The target is a glutamine amidotransferase from Salinarimonas. The site combines its N-terminal segment with two helical stretches and their adjoining loops, and the binder is a nanobody. All structures and binding effects described here are computed, and none has been measured.

Target sequence: MSEDLHRRIAVLLPDGFADWEVGMLAASAREQFGADIRYLTPTGEDVVSIGGLRARADGRFGEASEAAPDALVVCGSDAWVTGDLDIAPLLRAEYERGTVVAVICAATVQAARAGLFADRAHTSNGRAWLLDVVPGYAGADHYREGGEAVCDRRVVSAPGTAPATFAAETMALLYPGAPGLEETLAMLRAAR

Starting nanobody: QVQLVETGGGSVQAGDSLTLSCAASERISSLKFLGWYRQVPGKEREPVAALLVGFEIRNYADSVEGRFTISRDNAKNTMYLRMSSLKPEDTAVYYCAALAKNSSGRGYVYWGQGTQVTVSS

The two are predicted to dock like this:
């Protein structure tokens, strides 16, 4: 007999995305569990990472909901702070639909703007930094220090320096109780 | 499709050793995860021993740590569970499991039919 572990993951990559932040998650989900990963960019055009990788898009941000992903994973980039990108409505709609929402580094700004940190444990690149970029965001009293990813009720947040725990927390939500999960989490958490 | 067949179950006395085998229809070196699980009637199936292929990370349930060993022989296309210092509480149906991607790239967990292990005090 067999059990289907199919999961769909939409990964949002703005220009200048931080190469290291989502790779452990995407690679682990794809290689270990056969996840269907779609990489989306703001307009569907190629983007270039901080490290100079040229990423070819599978589609644009506006198409993220069309495949009904199990997780929406938002990679960090200065574009979330300095540009005009706004995915707050998308994050709210997907969260309400039951999708895992995972934000790392500067992508945490978008979750704060979406109100997803209201009454919810979370973290970012820094408490003072997040308050400076999103003054008065709902949920600041639930901010957690510690330098690792934080998961609360299907929302995962992480500093850009914690890609491994970001991957581990997101994988635990996608594959609860699956054979191979605990071993994969051990591998990810050992990398920090 | 991956087919898994367990053999080696049986009745033994407390303190004895027993080795279970799991033959796979595909190369075990190409599978992503290999594992042993057990189930006592009326309880949920529980993990016993696991191997994350490629990274070669092994994990064991606390109740069997130091007594059970997962291993494999790629040439025979078979994985093993060597069980030593068996206790009556190890009595269960033992299943092998594998995680693999099918031809379309989708991940599946495949299960064997199970083999009974009974440990008498």
């Amino acid at each position: 007999m067999s059990e289907d572990l199919h999961r769909r993951i939409a990964v949002l990559l703005p220009d200048g995305f931080a190469d290291w932040e989502v790779g452990m998650l995407a690679a682990s989900a794809r290689e270990q569990f056969g996840a269907d990963i779609r990489y989306l960019t703001p307009t569907g055009e190629d983007v270039v990472s901080i490290g100079g990788l040229r990423a070819r898009a599978d589609g644009r941000f506006g198409e993220a909901s069309e495949a009904a992903p199990d997780a929406l994973v938002v990679c960090g980039s200065d574009a979330w702070v300095t540009g005009d990108l706004d995915i707050a409505p998308l994050l709210r709609a997907e969260y309400e639909r039951g999708t895992v929402v995972a934000v790392i580094c500067a992508a945490t700004v978008q979750a704060a703007r979406a109100g997803l940190f209201a009454d919810r444990a979370h973290t970012s690149n820094g408490r003072a930094w997040l308050l400076d970029v999103v003054p008065g965001y709902a949920g600041a009293d639930h901010y957690r220090e510690g330098g690792e990813a934080v998961c609360d009720r299907r929302v995962v947040s992480a500093p850009g320096t914690a890609p491994a725990t970001f991957a581990a927390e997101t994988m635990a939500l996608l594959y609860p109780g699956a054979p191979g999960l605990e071993e994969t989490l051990a591998m990810l958490r050992a990398a920090r | 499709q991956v087919q898994l067949v367990e053999t080696g179950g049986g009745s033994v006395q407390a303190g004895d050793s027993l080795t279970l085998s799991c033959a796979a229809s595909e190369r075990i070196s190409s599978l992503k995860f290999l594992g042993w699980y057990r189930q006592v009637p009326g309880k949920e199936r529980e993990p016993v021993a696991a191997l994350l292929v490629g990274f070669e990370i092994r994990n064991y349930a606390d109740s069997v740590e130091g007594r059970f060993t997962i291993s494999r022989d790629n040439a025979k296309n078979t994985m093993y569970l060597r069980m030593s210092s068996l206790k009556p509480e190890d009595t269960a149906v033992y299943y092998c499991a594998a995680l693999a991607k099918n031809s379309s790239g989708r991940g599946y967990v495949y299960w064997g039919q199970g083999t009974q292990v009974t440990v008498s005090s």

At the start, the binder's CDR3 runs along target residues S2 to H6 and reaches E31, F33 and G34. CDR1 also meets target E31, while CDR1, CDR2 and the framework together cover target P179, G180, E183 and M187.

The first mutant changes K to R at position 32 and R to H at position 106, and predicted affinity falls. The original residues, in CDR1 and CDR3, form salt bridges with target E31 and D4 respectively. Mostly uncharged histidine may lose the second, but the mutant has no reliable pose to confirm this.

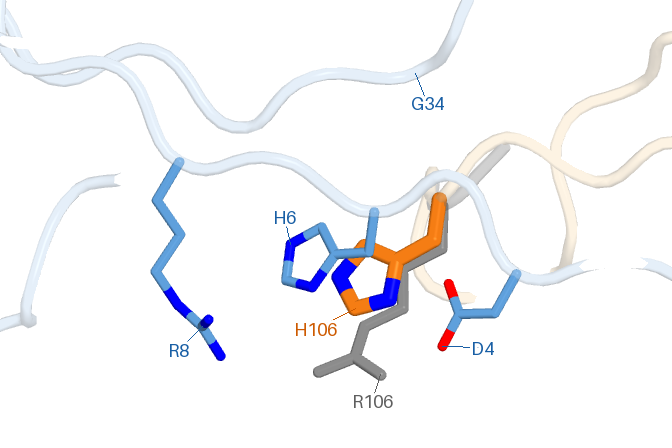
R to H at position 106, with the old side chain gray, the new one orange, and target D4, H6, R8 and G34 blue. Each close-up shows one of several predicted models, with close polar atoms joined by dashes; only those that persist from model to model count as bonds in the text.

Changing N to S at position 59, L to W at position 99 and G to R at position 105 is predicted to be strongly deleterious. Binder N59 hydrogen-bonds to target E183, L99 rests against target F33, and G105 grazes target G34. Tryptophan could crowd its neighbors, though the new complex is too uncertain to assign blame.

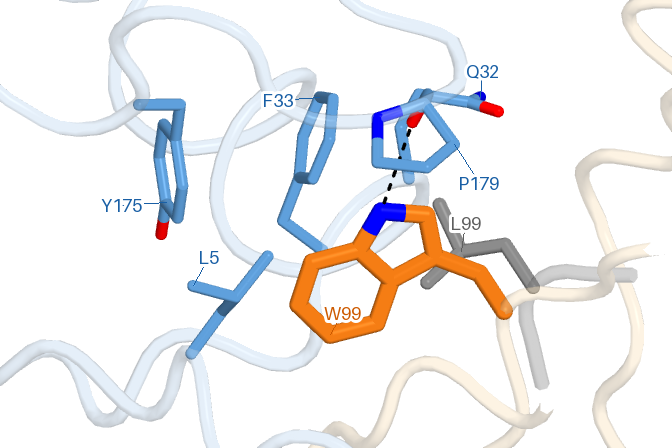
L to W at position 99, among target L5, Q32, F33 and P179.

V to Y at position 109 is computed to be highly unfavorable. This CDR3 valine lies against target L5 and P179 and pairs its backbone with target E3. The tyrosine mutant cannot be placed with confidence, so contacts do not explain the loss.

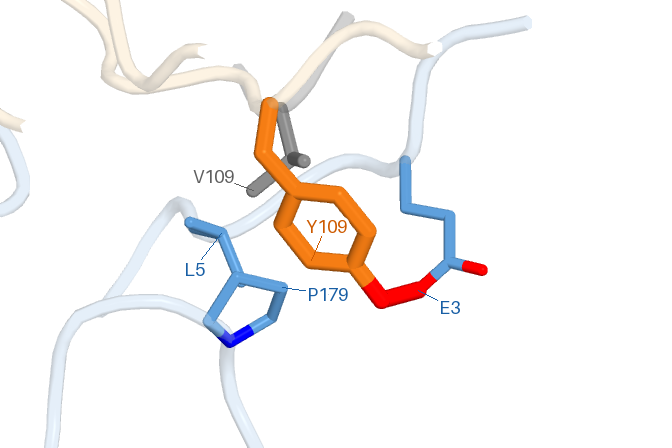
V to Y at position 109, beside target E3, L5 and P179.

With F to W at position 33 and G to R at position 54, predicted affinity rises. In CDR1, tryptophan keeps phenylalanine's packing against target P179, G180 and E183 and adds a hydrogen bond to E183, as its indole NH allows. In CDR2, arginine forms a salt bridge with target E31 where glycine had no lasting contact. Either could account for the gain, and both carry forward.

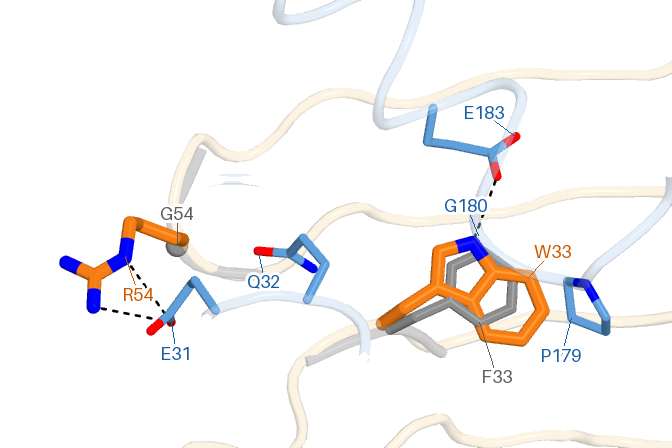
F to W at position 33 and G to R at position 54, with target E31, P179 and E183.

Returning R to G at position 54 while changing F to I at position 55 makes predicted affinity fall sharply from the best design so far. This removes the arginine paired with target E31 and the ring lying on target M187. No dependable pose emerges, and the two effects cannot be separated.

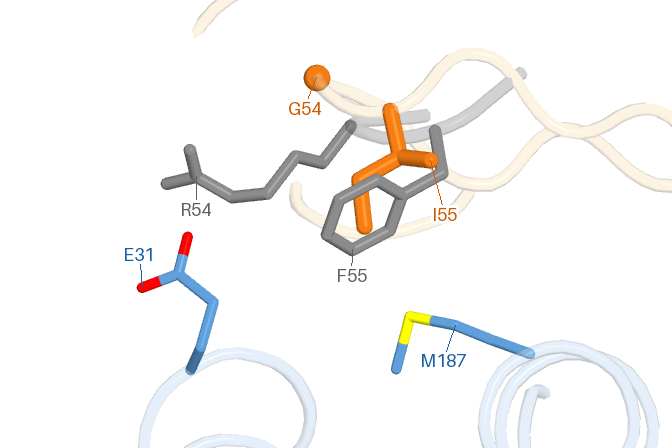
R to G at position 54 and F to I at position 55, near target E31 and M187.

F to I at position 55 combined with K to L at position 101 is predicted to be very deleterious. Binder F55 covers target M187, while K101 in CDR3 touches target G34 near the similarly charged R30. The mutant's placement is uncertain. Both isoleucine mutants fare badly, hinting that branching near the backbone suits position 55 poorly.

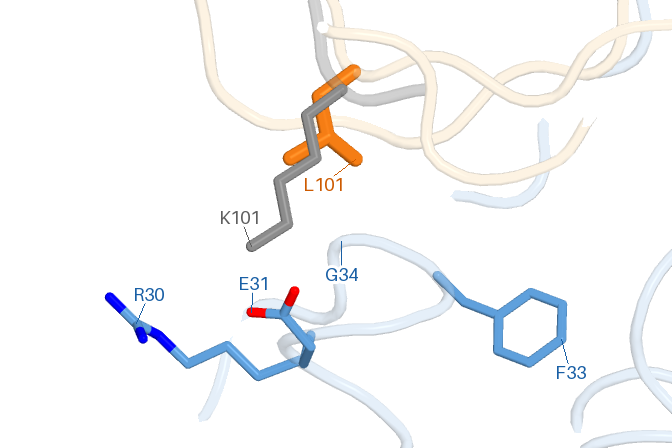
K to L at position 101, beside target R30, E31, F33 and G34.

Changing K to P at position 32, W to Y at position 33 and K to W at position 101 is computed to be strongly unfavorable. Proline cannot keep the salt bridge to target E31 and may distort CDR1, while the other changes replace residues touching target E183 and G34. Without a trustworthy pose, the cause stays open.

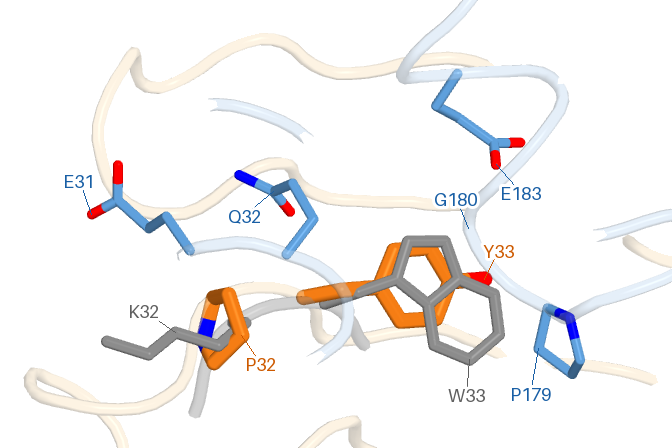
K to P at position 32 and W to Y at position 33, with target E31, Q32, P179 and E183.

Y to L at position 108 is predicted to be neutral. In CDR3, leucine keeps tyrosine's contact with target D4 but loses target S2, and binder R106 gains packing against D4. The ring seems dispensable, but the change is not adopted.

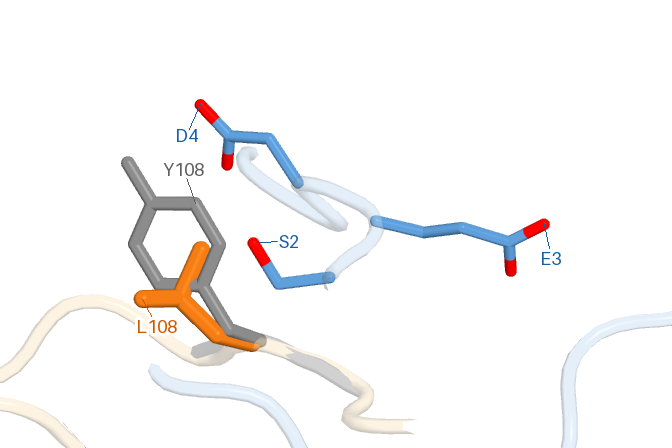
Y to L at position 108, along target S2, E3 and D4.

Predicted affinity falls steeply with W to E at position 33, F to Y at position 55 and Y to N at position 110. The original residues contact the target at P179, G180 and E183, at M187, and at S2, respectively. Glutamate would plausibly lose packing and repel target E183, although no convincing complex is obtained.

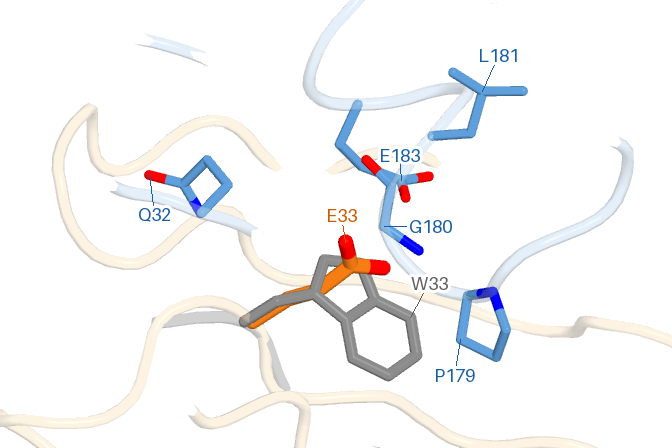
W to E at position 33, laid onto the earlier design's pose near target P179, G180 and E183.

On its own, Y to N at position 110 is computed to be unfavorable. The CDR3 tyrosine leans on target S2, whereas the smaller asparagine only brushes M1 and S2. Binder W111 gains packing with target M1, but K101 and Y108 lose theirs with target G34 and D4, suggesting that the ring helps seat the loop.

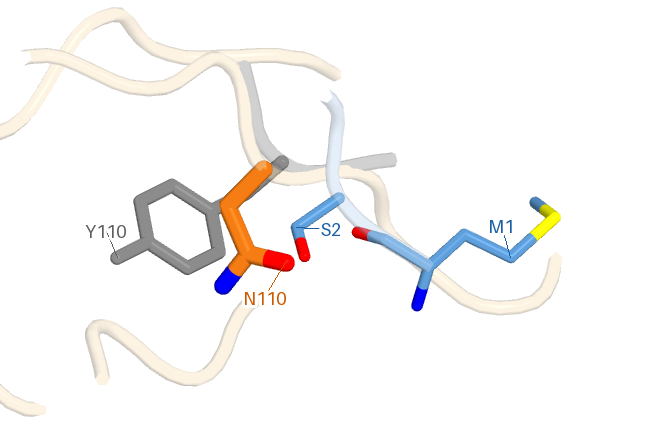
Y to N at position 110, beside target M1 and S2.

G to S at position 107 is predicted to be deleterious. This CDR3 glycine makes backbone hydrogen bonds with target L5 and F33. Serine instead bonds to the backbone of target Q32 and G34 and presses against F33, while binder L52 and K101 lose their packing with Q32 and G34. Even a small side chain appears to shift the loop.

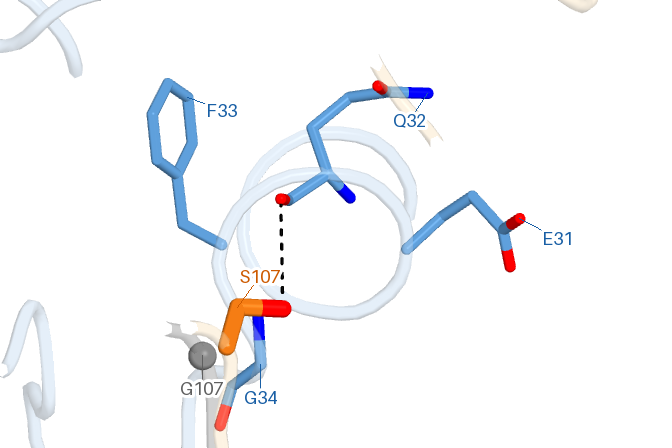
G to S at position 107, next to target E31, Q32, F33 and G34.

When V to Y at position 109 is made in the best design so far, predicted affinity rises, and the change is kept. Tyrosine retains packing with target L5 and P179, adds packing with E3, and hydrogen-bonds to the backbone of P179. That apparently outweighs losing the backbone bonds to target E3 and L5, along with binder R106's salt bridge and Y108's packing at target D4. The same change fares badly in the starting design, so its predicted benefit seems to depend on binder W33, R54 or both.

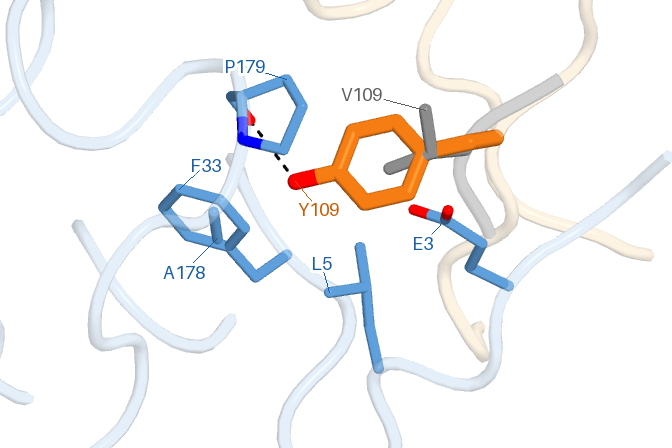
V to Y at position 109, among target E3, L5, F33, A178 and P179.

Together, A to G at position 50, F to S at position 55 and K to L at position 101 are predicted to be beneficial, and all carry forward. Packing from CDR2 positions 50 and 55 against target E183 and M187 dwindles. Leucine gives up lysine's salt bridge with target E31 and hydrogen bond to the R30 backbone, and binder N59 loses its bond to target E183. These losses do not explain the gain.

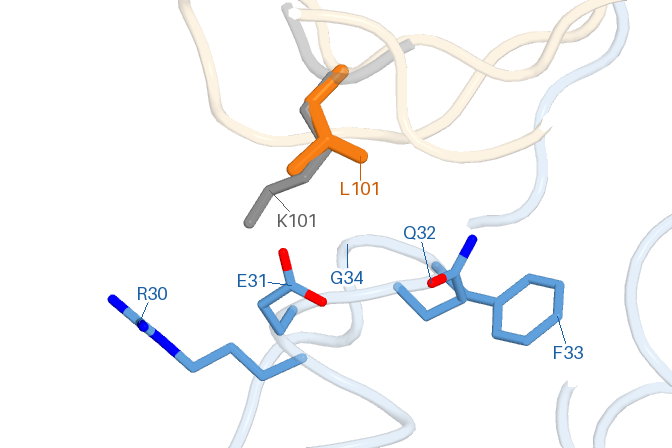
K to L at position 101, facing target R30 through G34.

G to L at position 50 with S to T at position 55 is computed to be highly unfavorable. The small residues being replaced only skim target E183 and M187. Leucine may not fit, and threonine branches near the backbone as isoleucine does, but no reliable pose tests either idea.

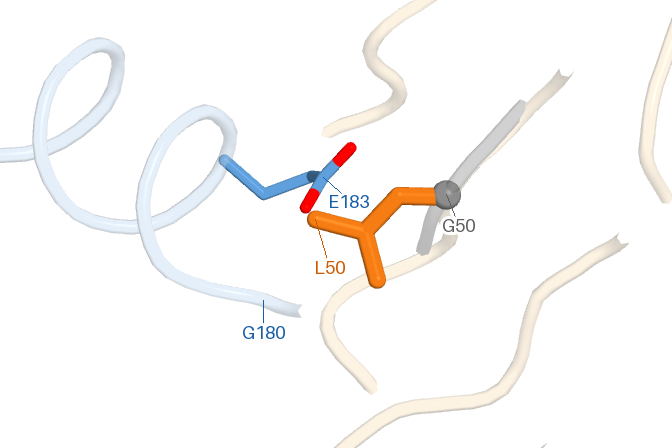
G to L at position 50, laid onto the earlier design's pose near target G180 and E183.

After N to Q at position 59 and R to Y at position 106, predicted affinity falls a long way. Binder N59 lies against target E183, and R106 against target H6. The mutant's binding mode is unresolved, leaving it unclear whether the longer amide or the swap of charge for a ring matters more.

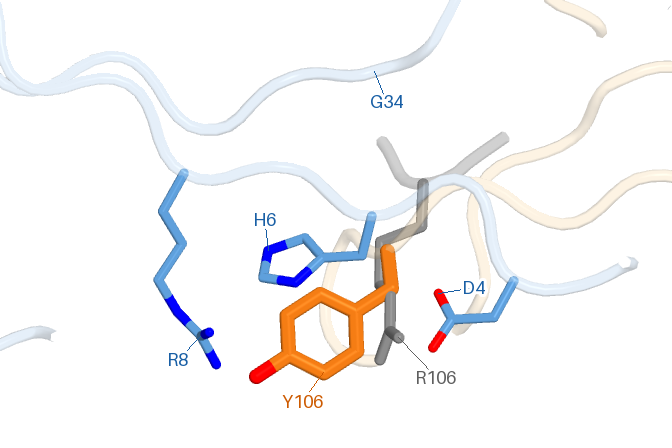
R to Y at position 106, near target D4, H6, R8 and G34.

L to W at position 52 is predicted to be severely deleterious. The CDR2 leucine sits among target Q32, E183 and M187. Tryptophan loses M187, reaches target F33 and G180, and hydrogen-bonds to T184 and the G180 backbone. Binder K32 gains packing with target E31 but loses its backbone bond to Q32. The bulky ring may disturb the fit more than its new contacts repay.

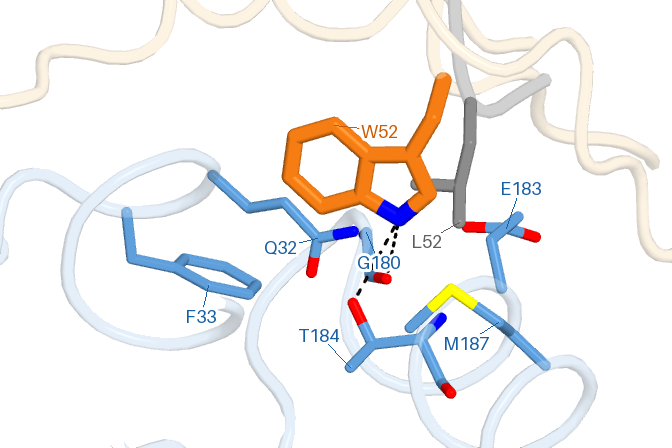
L to W at position 52, among target Q32, F33, G180, E183, T184 and M187.

Changing I to V at position 57 and R to T at position 58 is computed to be favorable, and both changes are kept. In CDR2, valine preserves isoleucine's hydrophobic contact with target M187, and threonine just reaches target E183 where arginine had no stable contact. Such small differences leave the gain unexplained.

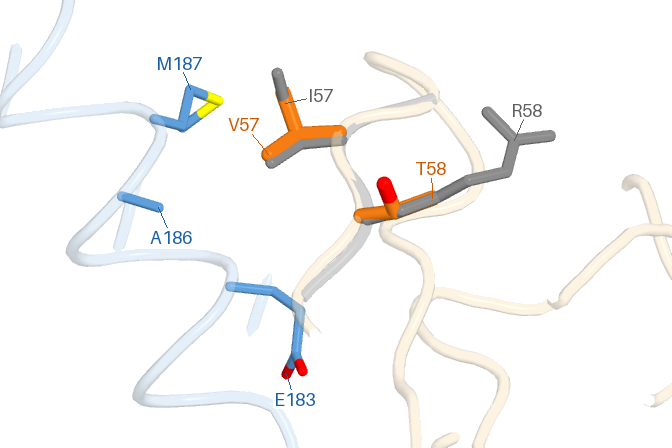
I to V at position 57 and R to T at position 58, near target E183, A186 and M187.

G to H at position 105 leaves predicted affinity essentially unchanged and is not adopted. Glycine hardly meets target G34, while histidine lies against target R30 and G34 and bonds to the R30 backbone. Lost loop flexibility might offset those contacts.

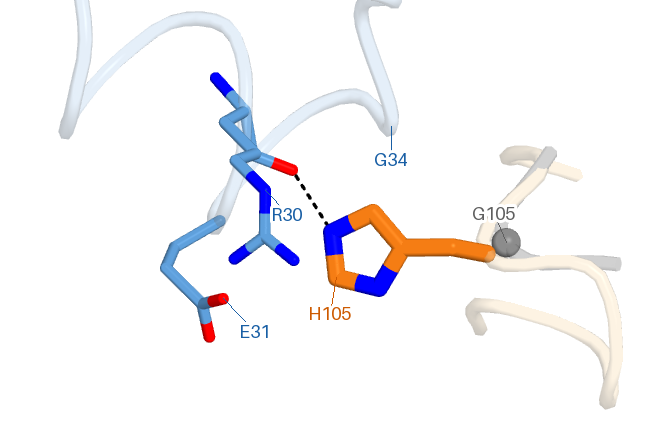
G to H at position 105, beside target R30, E31 and G34.

The best design overall carries W33, G50, R54, S55, V57, T58, L101 and Y109. Its interface is modelled with confidence, and its predicted affinity is far above that of the start.

Final nanobody: QVQLVETGGGSVQAGDSLTLSCAASERISSLKWLGWYRQVPGKEREPVAGLLVRSEVTNYADSVEGRFTISRDNAKNTMYLRMSSLKPEDTAVYYCAALALNSSGRGYYYWGQGTQVTVSS

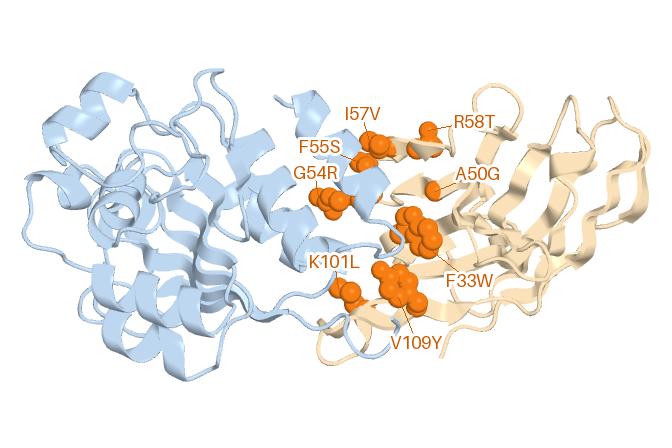
The final complex, with the target pale blue, the binder pale orange and the changed side chains as orange spheres.

The predictions favor a binder that surrounds target P179 with aromatic residues: W33, which also hydrogen-bonds to target E183, framework Y37, and, once W33 and R54 are present, Y109. They favor medium-sized hydrophobic side chains nearby, with binder L52 and V57 on target M187 and L99 on target L5 and F33. Basic residues suit target E31, where binder K32 makes the final salt bridge and R54 ends up simply packing. Along the target's N-terminal segment, the preferred designs keep binder R106, G107, Y110 and W111, while positions 105 and 108 show some tolerance.

Small residues at binder positions 50 and 55 are favored alongside L101, though none of these changes is tested alone. The predictions argue against tryptophan at 52, serine at 107 and asparagine at 110, and less conclusively against an acid at 33, bulk at 50 or 99, and isoleucine or threonine at 55. Extra contacts do not reliably raise predicted affinity here, and a rejected change can merit another try once the rest of the interface has changed.